# Designing a minibinder against a single-stranded DNA-binding protein

The target is a single-stranded DNA-binding protein from the Chryseobacterium group. Its site combines a helix and neighboring strands, with exposed hydrophobic side chains bordered by lysines and glutamates. All structures and binding outcomes here are computed, not measured.

Target sequence: MSLRNKVTLIGHTGKEVEIFNYENGNKQATVSIATNDYYTKANGEKVEETQWHNLVAYGKTAEVMEKYMPKGKEIAIEGKLTYRSYDDKDGVKRMITEIRVEELVLLGSK

Starting minibinder, 94 residues: GEEEGEEEEEEEDILFLLEQAVRMFPKIYRRLNEENYSKKEKKEIISKAFKEAAKLMGGDPEVVKALEELFNEDLSEDEFEKKAVKLLLKKKNQ

A model of the two together, with the target as the first chain:
């Protein structure tokens, strides 16, 4: 695991995990995770800020994500930041940021 | 259950998740300390992780207690991981 590219996120999944099964039996899982930050404005008001991140995983990690991560599950992940581009149907280049999950911890909730 | 294949696959999944969890517990705590999160927030996150580990082990409350005691021993990350794995494997085989 490289210190040069390492991301730690703790948050809640936004939907059920999506699974893609490749022809060679490889499995990919994708899901969004919401992270919440709290801060206080100069005037004393408290603000909650939510950020959404795209997670991608492969292999055994994808398998356990499918089986044990329902919508709204709180999790902690460690992974790496990746970028990919694609051309949309109008020929416009789009960039998507994904965090490739390398380690996963399920968190119990009340 | 009598379905040995499903129990063995579930056991492999559970061990995979537990090994990932015990490797990550001290890393998460260290990062929270380095970023000056409140003591309450740090404790809450770690407690949630221990409760989930106990749930994977069949809901035994002694698992949470044992992990909390081990975590409070001021161990290095490697020492915690090794002892936590040994603890969980011992409880799993009981």
């Amino acid at each position: 695991m490289s210190l040069r590219n390492k991301v730690t996120l703790i948050g809640h999944t936004g939907k059920e995990v999506e699974i893609f099964n490749y022809e060679n039996g490889n499995k990919q899982a994708t899901v969004s995770i919401a992270t919440n930050d709290y801060y206080t404005k100069a005037n004393g008001e408290k603000v909650e800020e939510t950020q959404w991140h795209n997670l991608v995983a492969y292999g055994k990690t994808a398998e356990v994500m499918e089986k044990y991560m329902p919508k709204g599950k709180e999790i902690a992940i460690e992974g790496k930041l990746t970028y990919r581009s694609y051309d949309d149907k109008d020929g416009v280049k789009r960039m998507i940021t994904e965090i490739r999950v390398e380690e996963l911890v399920l968190l119990g909730s009340k | 259950g009598e379905e040995e294949g499903e129990e063995e696959e579930e056991e492999e999944d559970i061990l995979f998740l537990l090994e990932q969890a015990v490797r990550m517990f001290p890393k998460i705590y260290r990062r929270l300390n380095e970023e000056n999160y409140s003591k309450k927030e740090k404790k809450e996150i770690i407690s949630k992780a221990f409760k989930e580990a106990a749930k994977l082990m069949g809901g035994d409350p002694e698992v949470v207690k044992a992990l909390e005691e081990l975590f409070n021993e001021d161990l290095s990350e490697d020492e915690f991981e090794k002892k936590a794995v040994k603890l969980l494997l011992k409880k799993k085989n009981q």

The binder's first helix runs past target K60, V64, K67 and Y68 and across the strand around target V105. Its second helix meets target K73, E74 and L107. Each round mutates the best binder so far, called the reference. Target residues are labeled as such; all others belong to the binder.

## 1. F16H/M24F/I28L

Does F16H/M24F/I28L hurt binding? No, it is predicted to help. All three mutations lie in the first helix. H16 keeps phenylalanine's contacts with target K60 and V64 and adds a hydrogen bond to target T61. F24 covers the same strand surface as methionine and also reaches target A76, while L28 settles against target I10.

Fuller hydrophobic coverage and the new hydrogen bond may both contribute, but their effects cannot be separated. This variant becomes the reference.

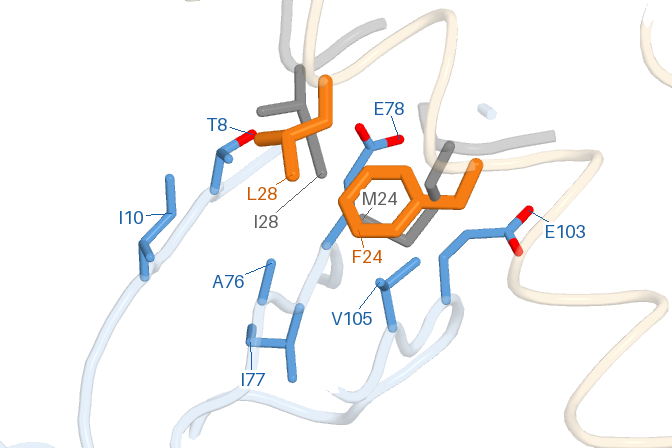
M24F and I28L near target I10, A76 and V105, with old side chains gray, new ones orange and target residues blue. Only one of the repeated predictions is pictured each time, with dashes for its possible hydrogen bonds; a bond that most other predictions lack is treated as absent in the text.

## 2. E52V

What happens to binding in the E52V variant? It is predicted to fall sharply. In the second helix, E52 lies against target L106, L107 and G108 and forms a salt bridge with target K73. Valine keeps the packing but cannot pair with the lysine, which suggests that the charge matters. E52 stays.

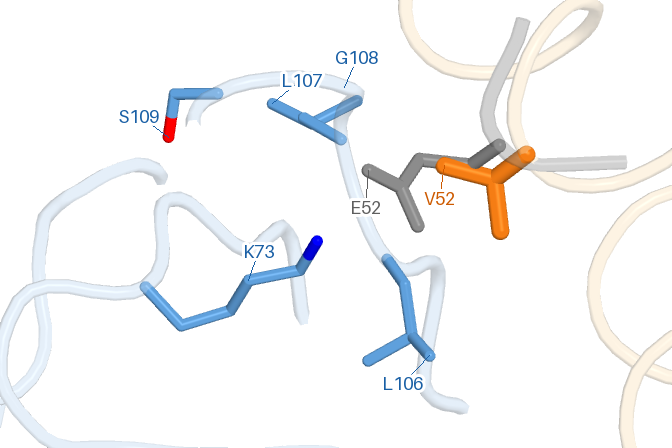
E52V beside target K73, L106, L107 and G108.

## 3. K48R

What's the verdict on K48R? Unfavorable: much weaker predicted binding. Arginine preserves this second-helix position's salt bridge with target E74 and adds hydrogen bonds to the backbone of target G108. However, its packing shifts from target E74 and L107 to target G108 and K110. Lysine's fit seems to matter beyond its charge, and it is retained.

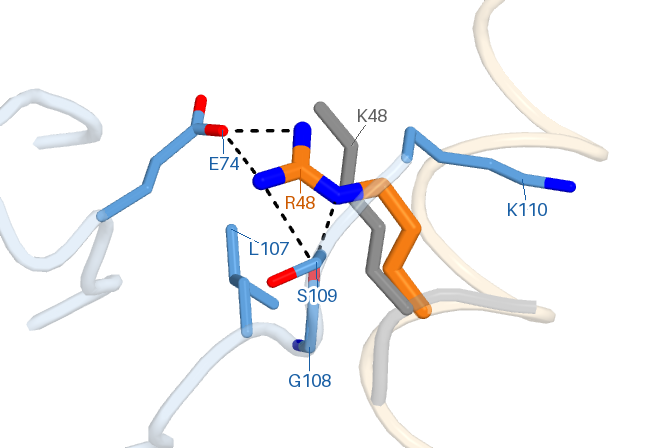
K48R among target E74, L107, G108 and K110.

## 4. E10D/I14V/A49S

How is E10D/I14V/A49S expected to bind relative to the reference? Likely far more weakly. Before and after, positions 10 and 14 only graze the helix around target Y68, and position 49 only skims target V105, L106 and L107. The contacts do not explain the loss. The reference stands.

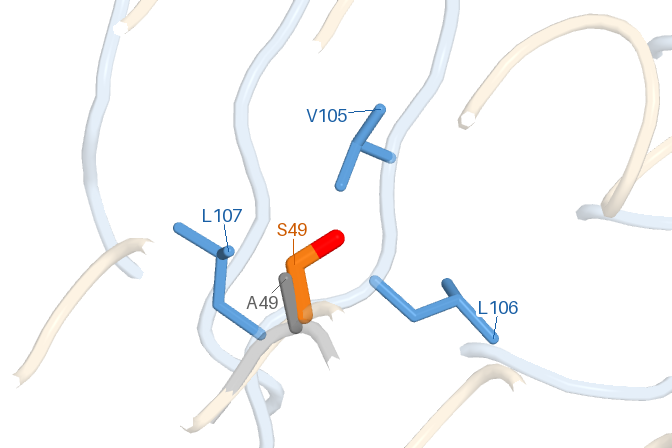
A49S next to target V105, L106 and L107.

## 5. I14V/F24S/E52L

Does I14V/F24S/E52L hurt binding? Yes, the predicted loss is large, and the binder cannot be placed reliably on the target. Serine lacks the ring that covers target A76, I77 and V105, and leucine cannot form the salt bridge with target K73. Either loss could contribute, as could the peripheral I14V. None is kept.

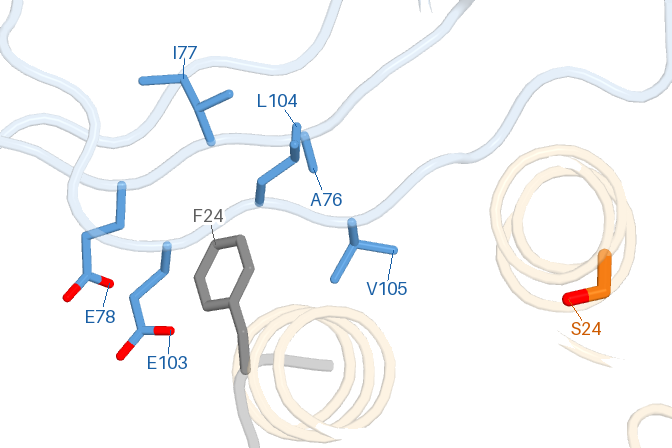
F24S laid onto the reference's pose, near target A76, I77, E103 and V105.

## 6. K55E

What happens to binding with K55E? It is expected to stay put. K55, in the second helix, only brushes the target's C-terminal tail, and glutamate likewise has little contact with target G108. The position seems too loosely engaged for a charge reversal to matter. The reference keeps K55.

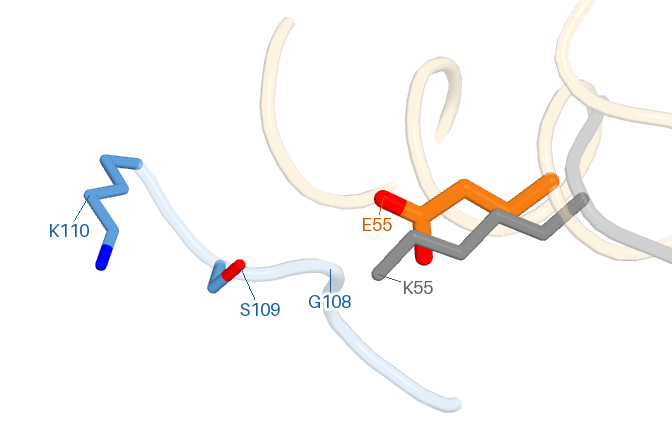
K55E near target G108, S109 and K110.

## 7. D13E/L32Y

What's the verdict on D13E/L32Y? Unfavorable: computed binding is much weaker. D13 forms salt bridges with target K60 and K67. The longer glutamate loses target K60 and the packing against target V64, yet remains near the like charge of target E63. Salt bridges from E9 and R23 also disappear, while position 32 hardly meets target I10 with either side chain. Disrupted charge pairing may be responsible, though neither mutation is tested alone. Both are dropped.

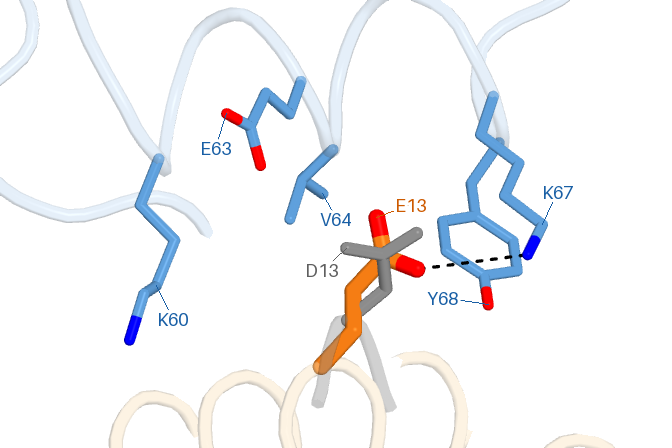
D13E facing target K60, E63, V64 and K67.

## 8. E10D/R23L

How should E10D/R23L compare with the reference? Predicted binding is greatly impaired. Position 10 remains at the fringe of the target helix. Leucine at 23, further along the first helix, gives up arginine's salt bridge with target E103. That is a plausible cost, but E10D also appears in the round 4 loss and may share the blame. The reference is unchanged.

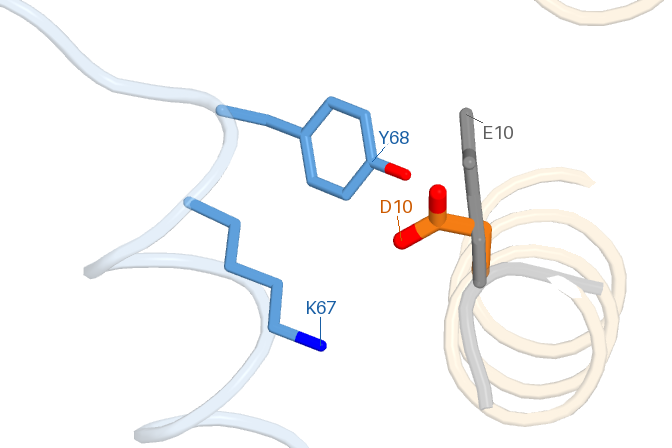
E10D beside target K67 and Y68.

## 9. L17F/E52L

Does L17F/E52L hurt binding? Yes, severely by prediction, and no dependable bound arrangement emerges. L17 sits among target V64, Y68 and L106, where a larger, rigid ring may not fit. E52L again removes the partner of target K73, so the loss cannot be pinned on phenylalanine. Neither mutation is carried forward.

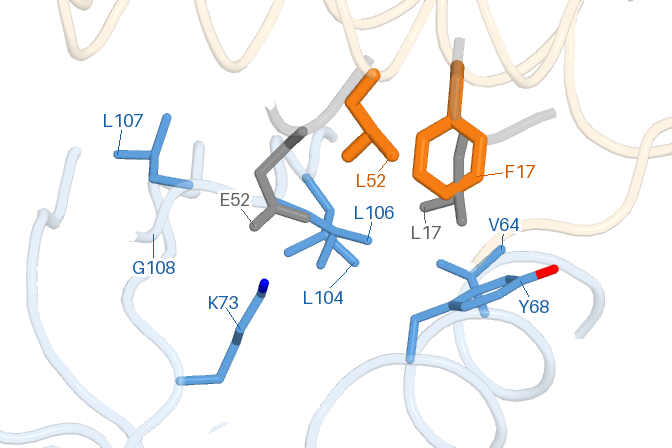
L17F and E52L with target V64, Y68, K73 and L106.

## 10. D13S/Q20Y/L56V

What happens to binding in D13S/Q20Y/L56V? It is predicted to drop steeply, and the new contacts are uncertain. In the reference, D13 pairs with target K60 and K67, Q20 hydrogen-bonds to the backbone of target E102, and L56 rests on target Y68. Lost charge, added bulk and shorter reach, respectively, could each matter. The variant is set aside.

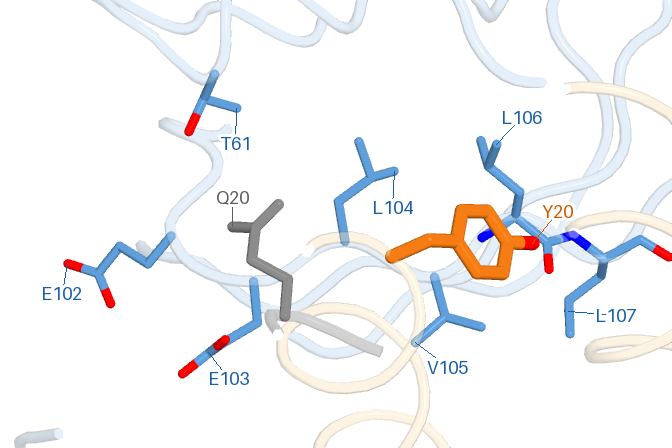
Q20Y laid onto the reference's pose, near target T61, E102, E103 and L104.

## 11. K48Y

What's the verdict on K48Y? Unfavorable: far weaker predicted binding, with no trustworthy placement of the binder. Tyrosine has neither the positive charge that pairs with target E74 nor the slender chain that lies along target L107. Together with K48R, this suggests that both shape and charge count here. K48 stays.

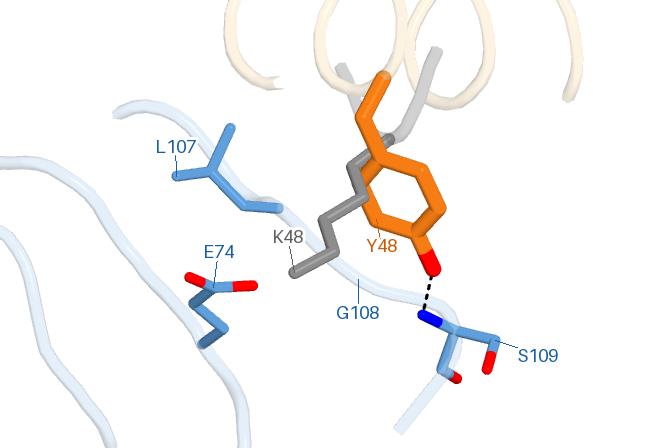
K48Y beside target E74, L107 and G108.

## 12. K27R

How is K27R expected to bind relative to the reference? Likely more strongly. In the reference, K27 of the first helix has no stable target partner. Arginine forms a salt bridge with target E78, perhaps because its longer reach and broad charged group hold the carboxylate more steadily. Q20 also gains a hydrogen bond to target T61. This variant becomes the reference.

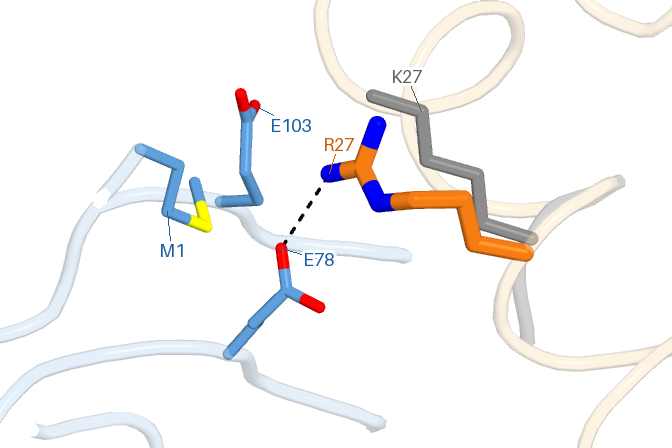
K27R near target M1, E78 and E103.

## 13. E10Q/D13Y/F24A

Does E10Q/D13Y/F24A hurt binding? Yes, modelled binding weakens. Q10 stays peripheral. Y13 trades aspartate's salt bridges for broad packing along the target helix and a hydrogen bond to target E63. A24 touches only target E103, abandoning most of the surface under the ring. That loss may outweigh anything tyrosine offers. The reference holds.

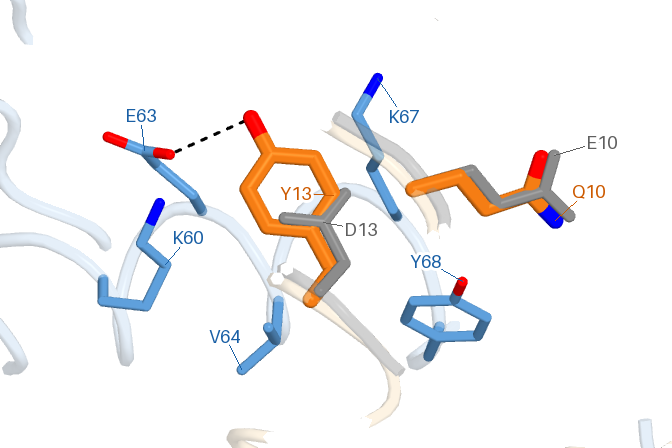
D13Y and E10Q along target K60, E63, V64, K67 and Y68.

## 14. E9K/Q20N/R23Q

What happens to binding with E9K/Q20N/R23Q? It is expected to fall a long way. K9 loses the salt bridge with target K67, and Q23 loses the one with target E103. N20 switches its hydrogen bonding from target T61 and E102 to the backbone of target L104. The missing charge pairs are a plausible cause, although no mutation is isolated. None is adopted.

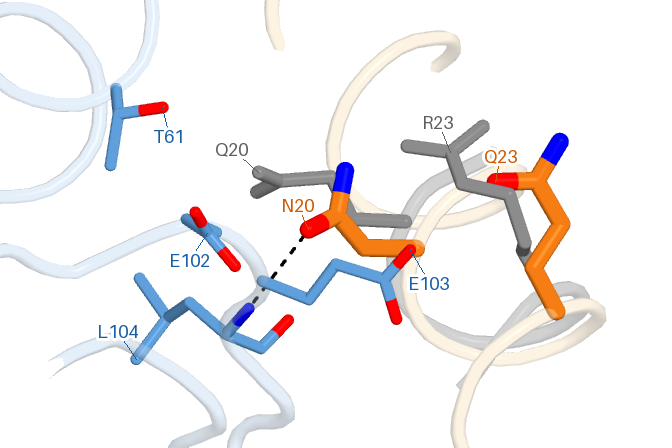
Q20N and R23Q near target T61, E102, E103 and L104.

## 15. E12D/K48R/A49S

What's the verdict on E12D/K48R/A49S? Unfavorable: much weaker computed binding. Positions 12 and 49 remain marginal contacts. R48 again leaves target L107 for the tail, here approaching the like charge of target K110. Since K48R alone is costly in round 3, it could account for much of this result. The reference stands.

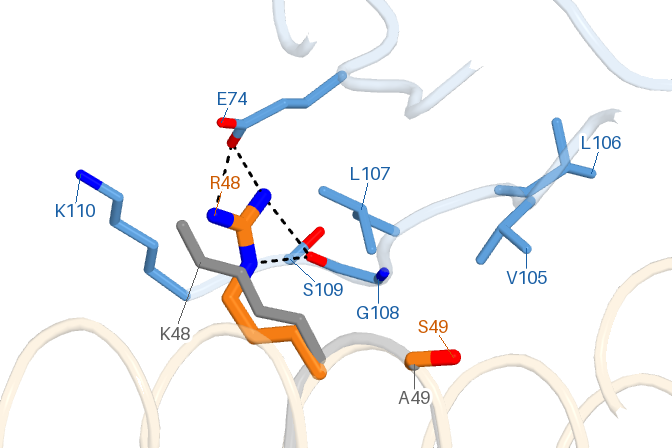
K48R and A49S with target E74, V105, L107 and K110.

## 16. D13L/Q20S

How should D13L/Q20S compare with the reference? Predicted binding improves. L13 gives up the salt bridges with target K60 and K67 but lies against target E63 and V64 without charge repulsion. The small S20 exchanges glutamine's hydrogen bonds for ones to target E103 and the backbone of target L104. Meanwhile, E10 replaces E9 as the partner of target K67, and L17 reaches target L104.

Less repulsion and a closer fit against the strand may both help. The pair enters the reference together.

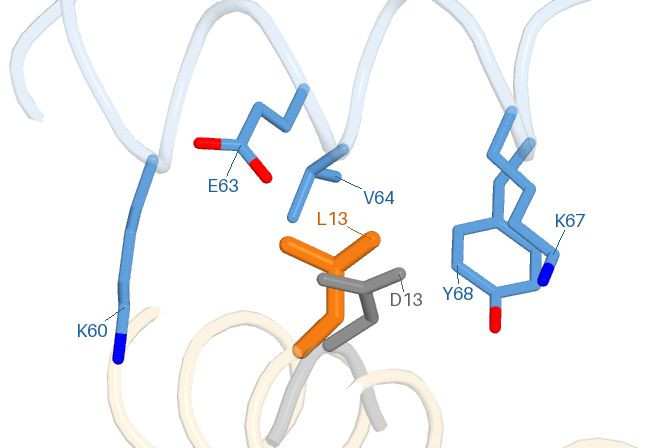
D13L facing target K60, E63, V64 and K67.

## 17. E9Y/L15R

Does E9Y/L15R hurt binding? No, predicted binding is essentially unchanged. Neither first-helix position has a lasting target contact in the reference. Y9 now leans on target E63 and hydrogen-bonds to it, while R15 finds no partner. Contacts at this edge may be worth little, and the reference is kept.

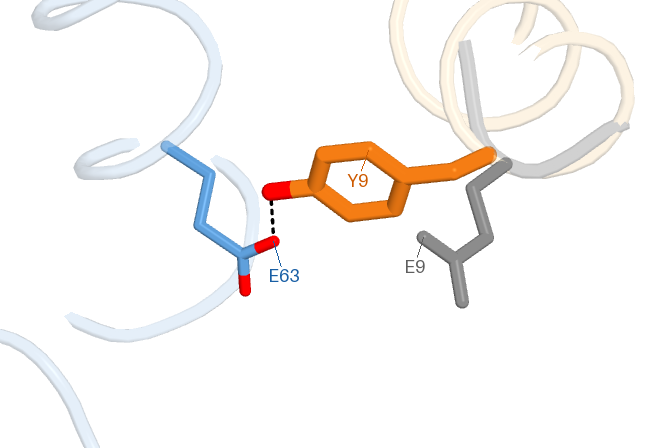
E9Y beside target E63.

## 18. A53H

What happens to binding in the A53H variant? It is predicted to go down. A53, in the second helix, makes no persistent target contact, whereas histidine reaches target V105 and L106 and hydrogen-bonds to the latter's backbone. These gains do not explain the decline; crowding or burial of a polar ring might. A53 stays.

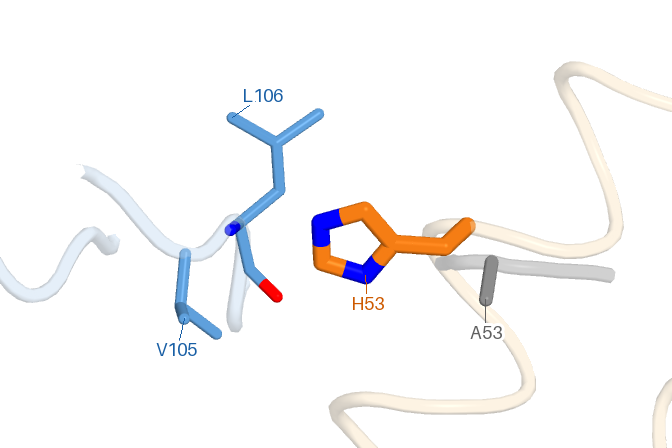
A53H next to target V105 and L106.

## What this target wants from a binder

The best design comes from round 16. It carries D13L/F16H/Q20S/M24F/K27R/I28L and is predicted to bind far better than the start, with a confidently modelled interface.

Final sequence: GEEEGEEEEEEELILHLLESAVRFFPRLYRRLNEENYSKKEKKEIISKAFKEAAKLMGGDPEVVKALEELFNEDLSEDEFEKKAVKLLLKKKNQ

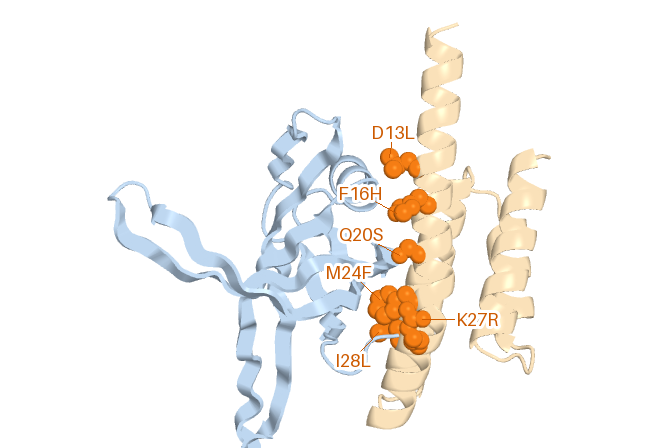
The final complex, with the target pale blue, the binder pale orange and side chains that differ from the start as orange spheres.

The predictions favor a hydrophobic face on the first helix: L13 and L17 against target V64, a broad ring at 24 over target A76, I77 and V105, and L28 on target I10. Hydrogen-bonding side chains sit among them, with H16 meeting target T61 and a small S20 meeting the backbone of target L104. Support for these choices comes from combined mutations.

Around that face, they favor complementary charges: E10 for target K67, R23 for target E103, R27 for target E78, K48 for target E74 and E52 for target K73. Single mutations support the last three most directly.

They argue against replacing K48, even with arginine, removing the charge at 52, or putting histidine at 53. Less directly, they also disfavor shrinking F24 or neutralizing R23.